# Reading an antibody interface on Helicobacter bilis DNA primase

The target, from Helicobacter bilis DNA primase: MPTPLTKPLVCYHEKQTNTQGETMIAKERIQEVKDKDLVNVCERLGIELQKNGRNYVAICPFHIENKASFTINTQKNLWYCFGCGEGGDTIKLYMKMKNVNFVKAIDELSILA

The starting antibody variable domains: VH: EVQLVESGGGLVQPGGSLRLSCAASGFTIGDKLIHWVRQAPGKGLEWVASILMMLDITSYADSVKGRFTISADTSKNTAYLQMNSLRAEDTAVYYCARNGKLKDKKTGRDISFIVYWGQGTLVTVSS VL: DIQMTQSPSSLSASVGDRVTITCRASQSIGDNLAWYQQKPGKAPKLLIYSADNLKSGVPSRFSGSRSGTDFTLTISSLQPEDFATYYCQQNYGSPWTFGQGTKVEIK

Backbone model:
Amino acid sequence: MPTPLTKPLVCYHEKQTNTQGETMIAKERIQEVKDKDLVNVCERLGIELQKNGRNYVAICPFHIENKASFTINTQKNLWYCFGCGEGGDTIKLYMKMKNVNFVKAIDELSILA
Amino acid sequence: EVQLVESGGGLVQPGGSLRLSCAASGFTIGDKLIHWVRQAPGKGLEWVASILMMLDITSYADSVKGRFTISADTSKNTAYLQMNSLRAEDTAVYYCARNGKLKDKKTGRDISFIVYWGQGTLVTVSS
Amino acid sequence: DIQMTQSPSSLSASVGDRVTITCRASQSIGDNLAWYQQKPGKAPKLLIYSADNLKSGVPSRFSGSRSGTDFTLTISSLQPEDFATYYCQQNYGSPWTFGQGTKVEIK
Repeated sequence: MPTPLTKPLVCYHEKQTNTQGETMIAKERIQEVKDKDLVNVCERLGIELQKNGRNYVAICPFHIENKASFTINTQKNLWYCFGCGEGGDTIKLYMKMKNVNFVKAIDELSILA
Repeated sequence: EVQLVESGGGLVQPGGSLRLSCAASGFTIGDKLIHWVRQAPGKGLEWVASILMMLDITSYADSVKGRFTISADTSKNTAYLQMNSLRAEDTAVYYCARNGKLKDKKTGRDISFIVYWGQGTLVTVSS
Repeated sequence: DIQMTQSPSSLSASVGDRVTITCRASQSIGDNLAWYQQKPGKAPKLLIYSADNLKSGVPSRFSGSRSGTDFTLTISSLQPEDFATYYCQQNYGSPWTFGQGTKVEIK
């Protein structure tokens, strides 16, 4: 029998101090979601990427100017927009794209594949 | 409070080298866009180089490509400009600068422009 | 590369005058332009961002506008502290080029 899905057990209080009550998300689950390929996630979210050397660029989904200021470093699996100064990992991208909190982003990214 | 403090300027002969430092406080440099901007005596501002450590992105003005290298050390919270093969036309005050997030009053969205500047450090390349 | 052509390179004006400085981009950059003020011996200071947004703490006599690739900084009634050099900078992308500057001098 596999171990129960909910049992280990790192309480993630420091990242969610503004959440009512305690929300427990295993560090392994957070890391699995962070490691989901940003290029693939962006494509699933409808962001049109163009390859630019080792990086990908796009028109930033967060500000509606028509320049390709959104950049992904595929080796680090991180993004940054030079137009708005926002950047982060896969979880932060999803949170901003869907306007959802950290817990919901992890749940939805887990299903997204 | 965000502060940038440049150091390492001085007098150097043509063909020589200098390394400038930009010590940052009040923020961590890893996810901020950092620039070097120079100003020759009596002249205008010229963008020189930029670094975004988060994505390992550097960029350079054509006038300095191959001679200057921008870098950063997050453990020291400091950015650097290594200047090699210096020429008389490199004589300038060198400013370290950082983008800040601002609100577009029409849309309410974040937009990013250079907001923070250091005091500058003078580099003199004697002919 | 995007060139920023600023005019005039200098002007003389009296306190109370309306001052207009222009900056032309060599290609479309949308609203991706900032205006900086610099006084002798000091670092530049941001006045206007995104073509027409007034930076917090900057007096309302300063304003910016865009028509196509032409950008204008206006000082509606020049004050003694406004005698300085003004620069535009495009924020569209690297290389992050500046205009050559406009020196505003006392008449």

The site spanned target strands carrying N73, L78, Y80 and E86, and loops carrying H63, K76 and F82. Numbering runs sequentially along each chain, without an antibody scheme. Every structure and binding change here was predicted by computation, and none was observed experimentally.

## 1. Heavy-chain L33F

We began in CDR-H1, where heavy-chain L33 packed against target F82. Owing to L33F, the complex was predicted to weaken sharply. No reliable pose emerged, so we can only suspect that the larger ring crowded the site.

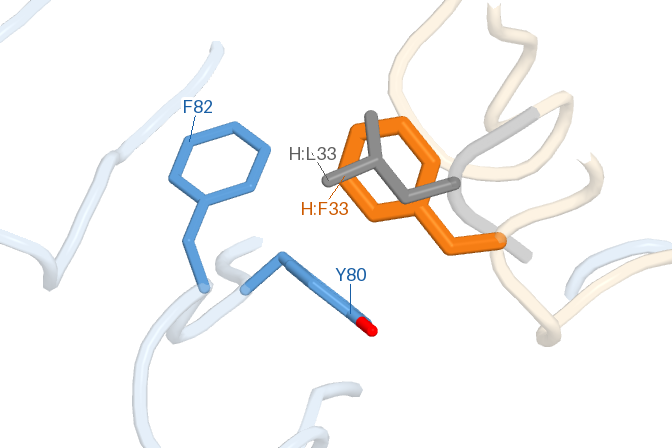
Heavy-chain L33F beside target Y80 and F82, with the old side chain gray, the new one orange and the target blue. Throughout, dashed lines are the polar contacts of just the one model drawn; only those that persist from model to model count as bonds in the text.

## 2. Heavy-chain D110E + S112D

In CDR-H3, heavy-chain D110 sat near the like-charged target E86, while S112 touched target C84 and shared a backbone hydrogen bond with G83. Our model estimated that D110E + S112D greatly diminished binding. The pose was uncertain. Extra negative charge near E86 may have hurt, though neither change was isolated.

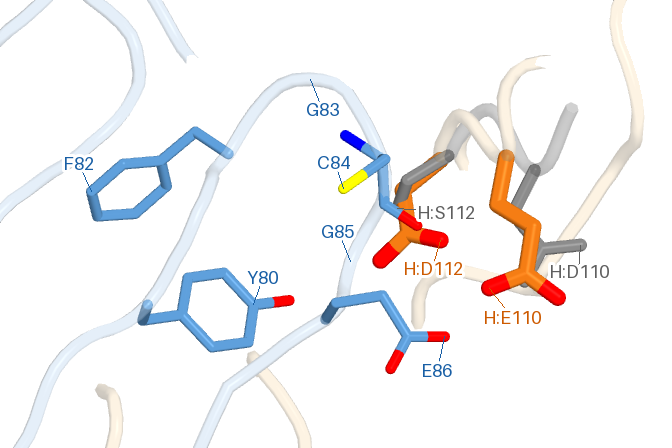
Heavy-chain D110E + S112D laid onto the earlier pose, near target G83, C84 and E86.

## 3. Heavy-chain D110T

Next, D110T alone replaced that aspartate near target E86. This design was predicted to outperform the incumbent, our best so far, and took its place. Threonine only grazed target H63, C84 and E86, so the gain probably came from relieving repulsion.

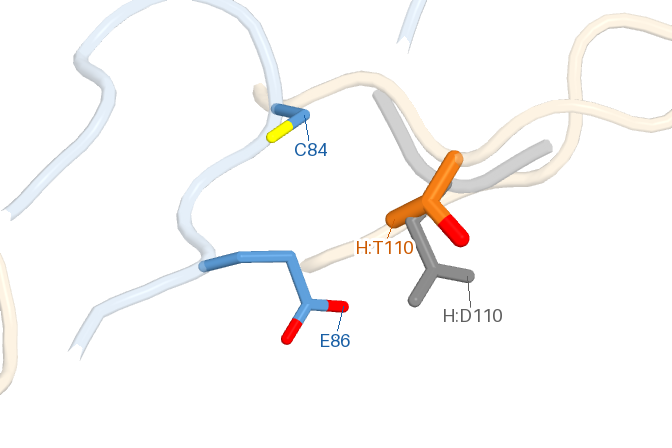
Heavy-chain D110T with target C84 and E86.

## 4. Heavy-chain L55V

In CDR-H2, heavy-chain L55 lay against target T71, N73, L78, W79 and Y80, its backbone hydrogen-bonded to N73. Taken alone, L55V was expected to bind far less tightly than the incumbent. Valine lost T71, L78 and that bond. Heavy-chain D56 gained a bond to N73, but M54 lost its bond to target K76, and light-chain W96 left target F82. The shorter side chain apparently could not span this patch.

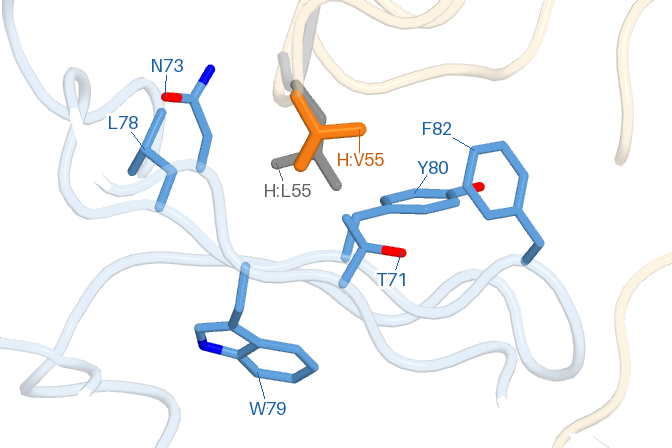
Heavy-chain L55V near target T71, N73, L78 and Y80, with the old binder laid onto the new pose.

## 5. Heavy-chain L33I + D56A

Heavy-chain L33 touched target F82, and D56 formed a salt bridge with target K76. The L33I + D56A design was a much worse predicted binder than the incumbent. Isoleucine reached Y80 as well as F82, but alanine could not keep the bridge. Heavy-chain M53 and M54 lost their backbone bonds to K76, and light-chain W96 lost F82. Either change could have contributed.

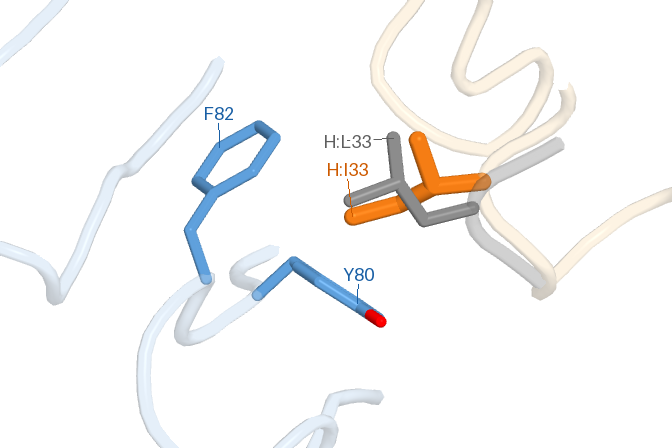
Heavy-chain L33I with target Y80 and F82.

## 6. Heavy-chain L33H

Here histidine replaced the leucine against target F82. With L33H, the modelled complex stayed about as strong as before, and the incumbent remained. Histidine kept the F82 contact, perhaps because its compact ring fitted the space. Light-chain W96 lost F82 again, so that contact seemed dispensable here.

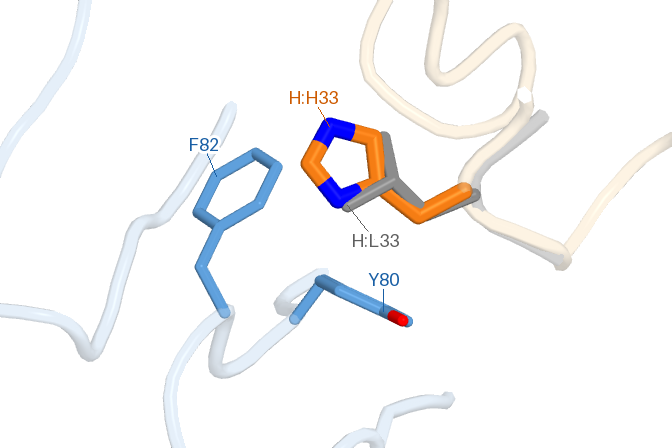
Heavy-chain L33H with target Y80 and F82.

## 7. Heavy-chain M54D

In the incumbent, heavy-chain M54 covered target L78, Y80, G87 and G88, with a backbone bond to K76. Our model estimated that M54D cut binding severely. The bond survived, but the packing vanished, and heavy-chain L55 lost target T71. A short, charged side chain was probably a poor partner for this largely nonpolar surface.

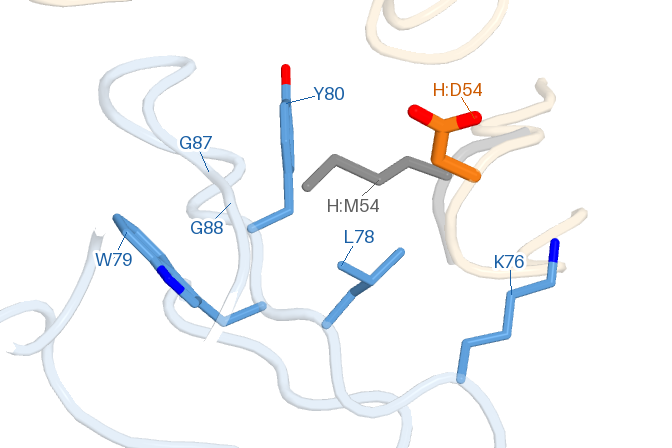
Heavy-chain M54D near target K76, L78, Y80, G87 and G88.

## 8. Heavy-chain L33R

Now arginine replaced the leucine beside target F82. The binder carrying L33R fell far short of the incumbent in predicted binding. Arginine contacted Y80 and F82 and hydrogen-bonded to the F82 backbone, while light-chain W96 lost F82. The cost of placing a long, charged group among aromatic rings may have outweighed the added contacts.

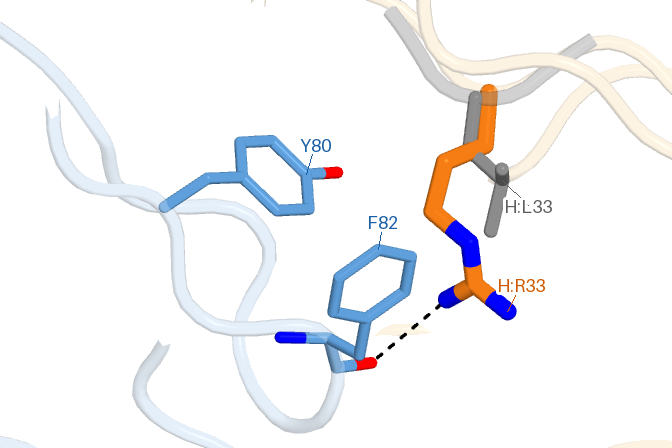
Heavy-chain L33R with target Y80 and F82.

## 9. Heavy-chain K101L

Heavy-chain K101 in CDR-H3 rested on target G85 and E86 and formed a salt bridge with E86, though it also lay near the positive K92. On its own, K101L was expected to bind less tightly than the incumbent. Leucine merely brushed C84 and G85. The bridge was presumably worth more than any relief from K92.

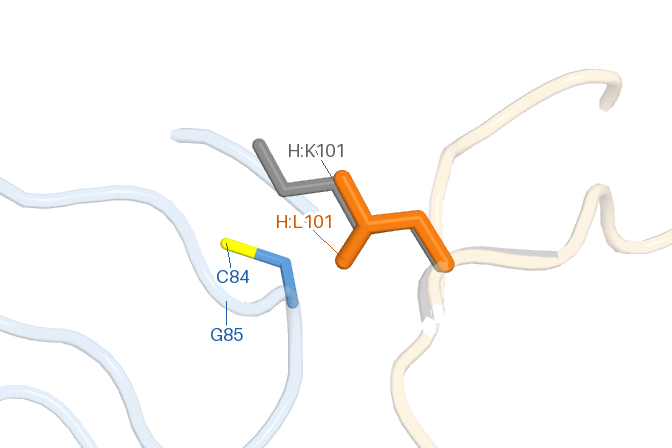
Heavy-chain K101L near target C84 and G85, with the old binder laid onto the new pose.

## 10. Heavy-chain M54L + T110S

Heavy-chain M54 covered target L78, Y80, G87 and G88, while T110 lightly touched H63, C84 and E86. The M54L + T110S design was a better predicted binder and became the incumbent. Leucine kept L78, Y80 and the backbone bond to K76, giving up the glycines. Serine hydrogen-bonded to the C84 backbone, while heavy-chain R109 lost its packing on target I64. The new bond or leucine's fit could explain the gain, but we could not separate them.

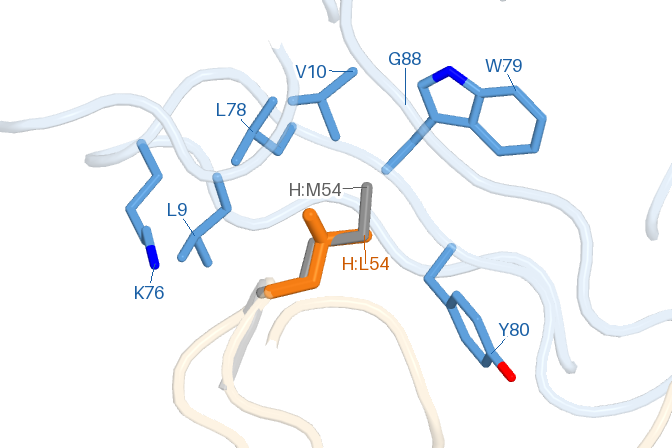
Heavy-chain M54L near target K76, L78 and Y80.

## 11. Heavy-chain L55Y + S112R

Heavy-chain L55 spanned the target strands around N73 and L78, and S112 sat against target G83 and C84. Owing to L55Y + S112R, the complex was predicted to weaken greatly. No dependable pose was found. Both replacements were bulkier, so crowding at either position was plausible.

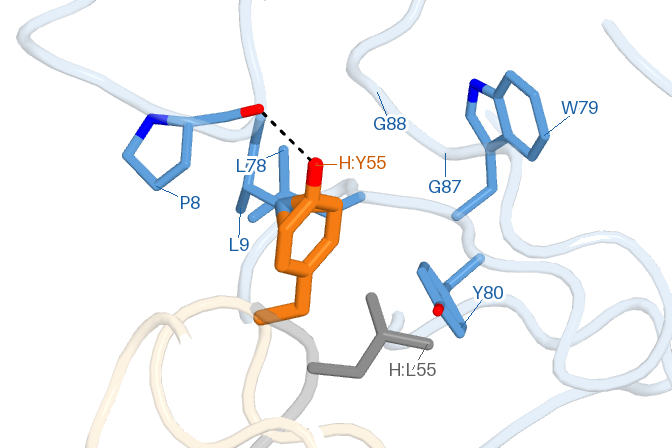
Heavy-chain L55Y near target L78, W79 and Y80.

## 12. Heavy-chain L52I

Heavy-chain L52 in CDR-H2 nestled against target Y80 and F82. Our model estimated that L52I diminished binding. Isoleucine touched the same rings, so the contacts did not explain the loss. Branching closer to the backbone may have made the fit less comfortable.

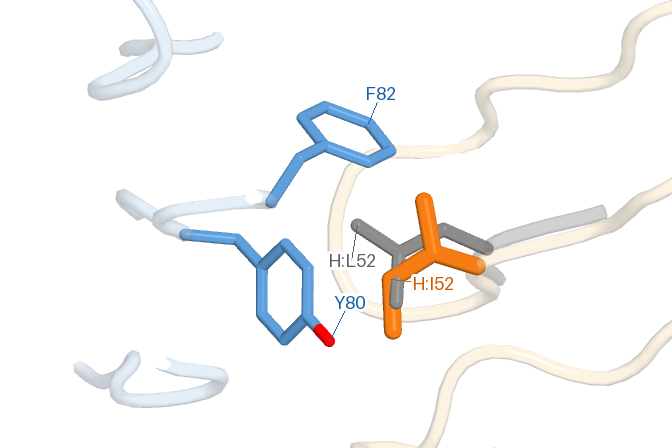
Heavy-chain L52I with target Y80 and F82.

## 13. Heavy-chain L55F

This time phenylalanine replaced the leucine lying across target T71, N73 and L78 through Y80. The L55F design was predicted to underperform the incumbent by a wide margin. The ring kept L78 through Y80 and the backbone bond to N73, but traded packing on T71 and N73 for G87 and G88. Heavy-chain M53 and L54 lost their bonds to target K76, and L52 lost F82. Like valine, it apparently unsettled the surrounding loop.

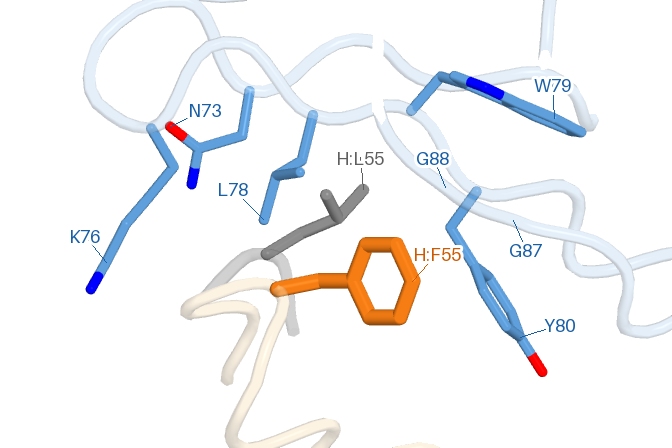
Heavy-chain L55F near target N73, K76, L78, Y80 and G87.

## 14. Heavy-chain L33V

We returned to the leucine on target F82. By itself, L33V was expected to bind less tightly than the incumbent. Valine touched Y80 and F82, while light-chain W96 lost F82, and heavy-chain K101 stopped packing on target E86 and moved away from K92. With only histidine matching leucine, shape seemed to matter more here than hydrophobicity alone.

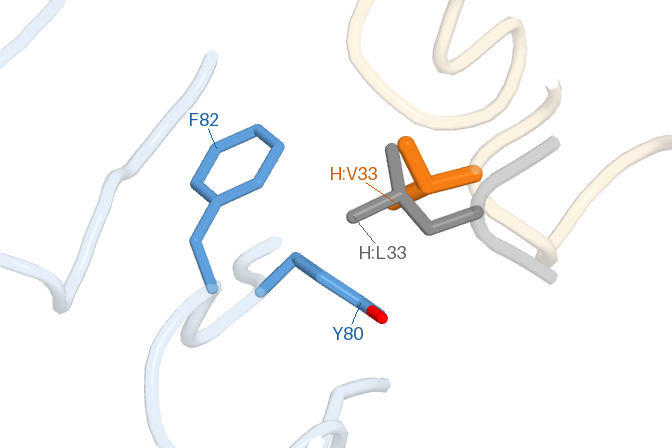
Heavy-chain L33V with target Y80 and F82.

## 15. Light-chain S28P

Light-chain S28 in CDR-L1 made only glancing contact with target N66. The S28P design was about as good a predicted binder as the incumbent, and was not carried forward. Proline made no lasting target contact, suggesting that this peripheral position contributed little.

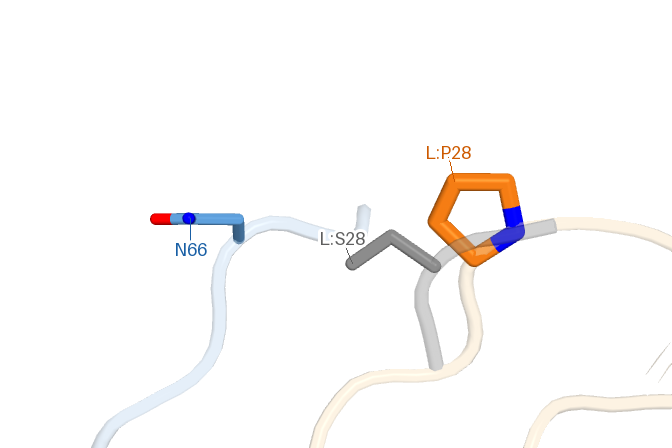
Light-chain S28P with target N66.

## 16. Heavy-chain D56N

Heavy-chain D56 packed against target K76 and paired with its charge. With D56N, the modelled complex weakened. Asparagine only skimmed N73 and K76. Because it is nearly the size of aspartate, the missing charge was the likely cause, consistent with the earlier design containing D56A.

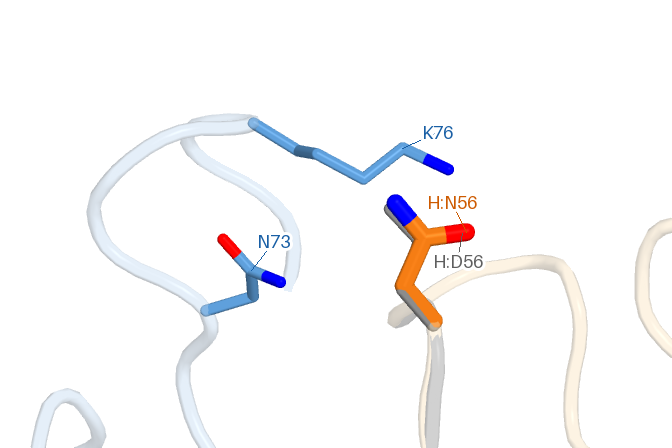
Heavy-chain D56N with target N73 and K76.

## 17. Heavy-chain R109Y

In the incumbent, heavy-chain R109 of CDR-H3 made just a faint contact with target F62. Our model estimated that R109Y boosted binding, and this design became the incumbent. Tyrosine packed against F62, H63 and I64. Its broad ring probably suited that aromatic and nonpolar loop better than a flexible, charged arginine.

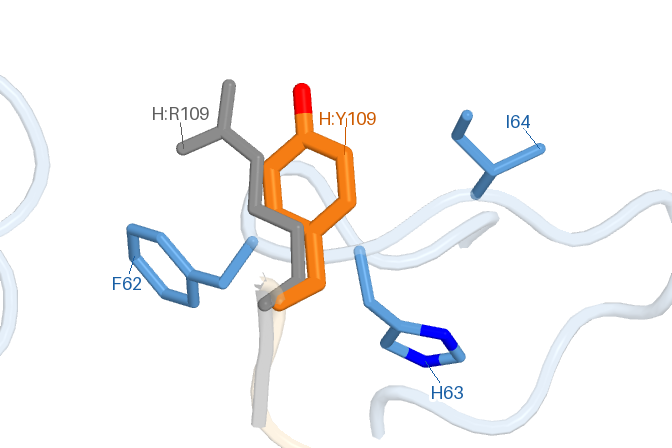
Heavy-chain R109Y with target F62, H63 and I64.

## What this target wants

The best design overall: VH: EVQLVESGGGLVQPGGSLRLSCAASGFTIGDKLIHWVRQAPGKGLEWVASILMLLDITSYADSVKGRFTISADTSKNTAYLQMNSLRAEDTAVYYCARNGKLKDKKTGYSISFIVYWGQGTLVTVSS VL: DIQMTQSPSSLSASVGDRVTITCRASQSIGDNLAWYQQKPGKAPKLLIYSADNLKSGVPSRFSGSRSGTDFTLTISSLQPEDFATYYCQQNYGSPWTFGQGTKVEIK

It carried heavy-chain M54L, R109Y and D110S, the last reached by way of threonine. It was predicted to bind far better than the start, with a confidently modelled interface.

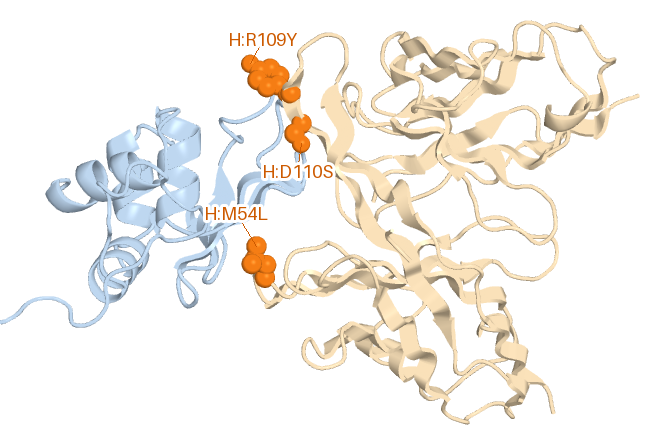
The final complex, with the target pale blue, the binder pale orange and side chains differing from the start as orange spheres.

The predictions favored a closely fitted, nonpolar core. Heavy-chain L33, L52 and I57 and light-chain W96 met target F82, while heavy-chain L54 and L55 covered L78 and Y80. Leucine was preferred at 52 and 55, histidine was tolerated at 33, and methionine or leucine suited 54. Backbone bonds from CDR-H2 to target N73 and K76, from heavy-chain S112 to G83 and from light-chain Y92 to K67 framed that core.

Around it, the predictions favored complementary charges, with heavy-chain D56 facing target K76 and heavy-chain K101 facing E86. They also favored a small, neutral, hydroxyl-bearing residue at heavy-chain 110 and tyrosine at 109, against the target's F62 to I64 loop.

They argued against an acid at heavy-chain 54 or 110, removing either salt bridge, and putting phenylalanine, arginine or valine at 33 or resizing 55. Larger residues at 112 appeared only in paired changes, both with poor predicted binding, so serine remained the cautious choice.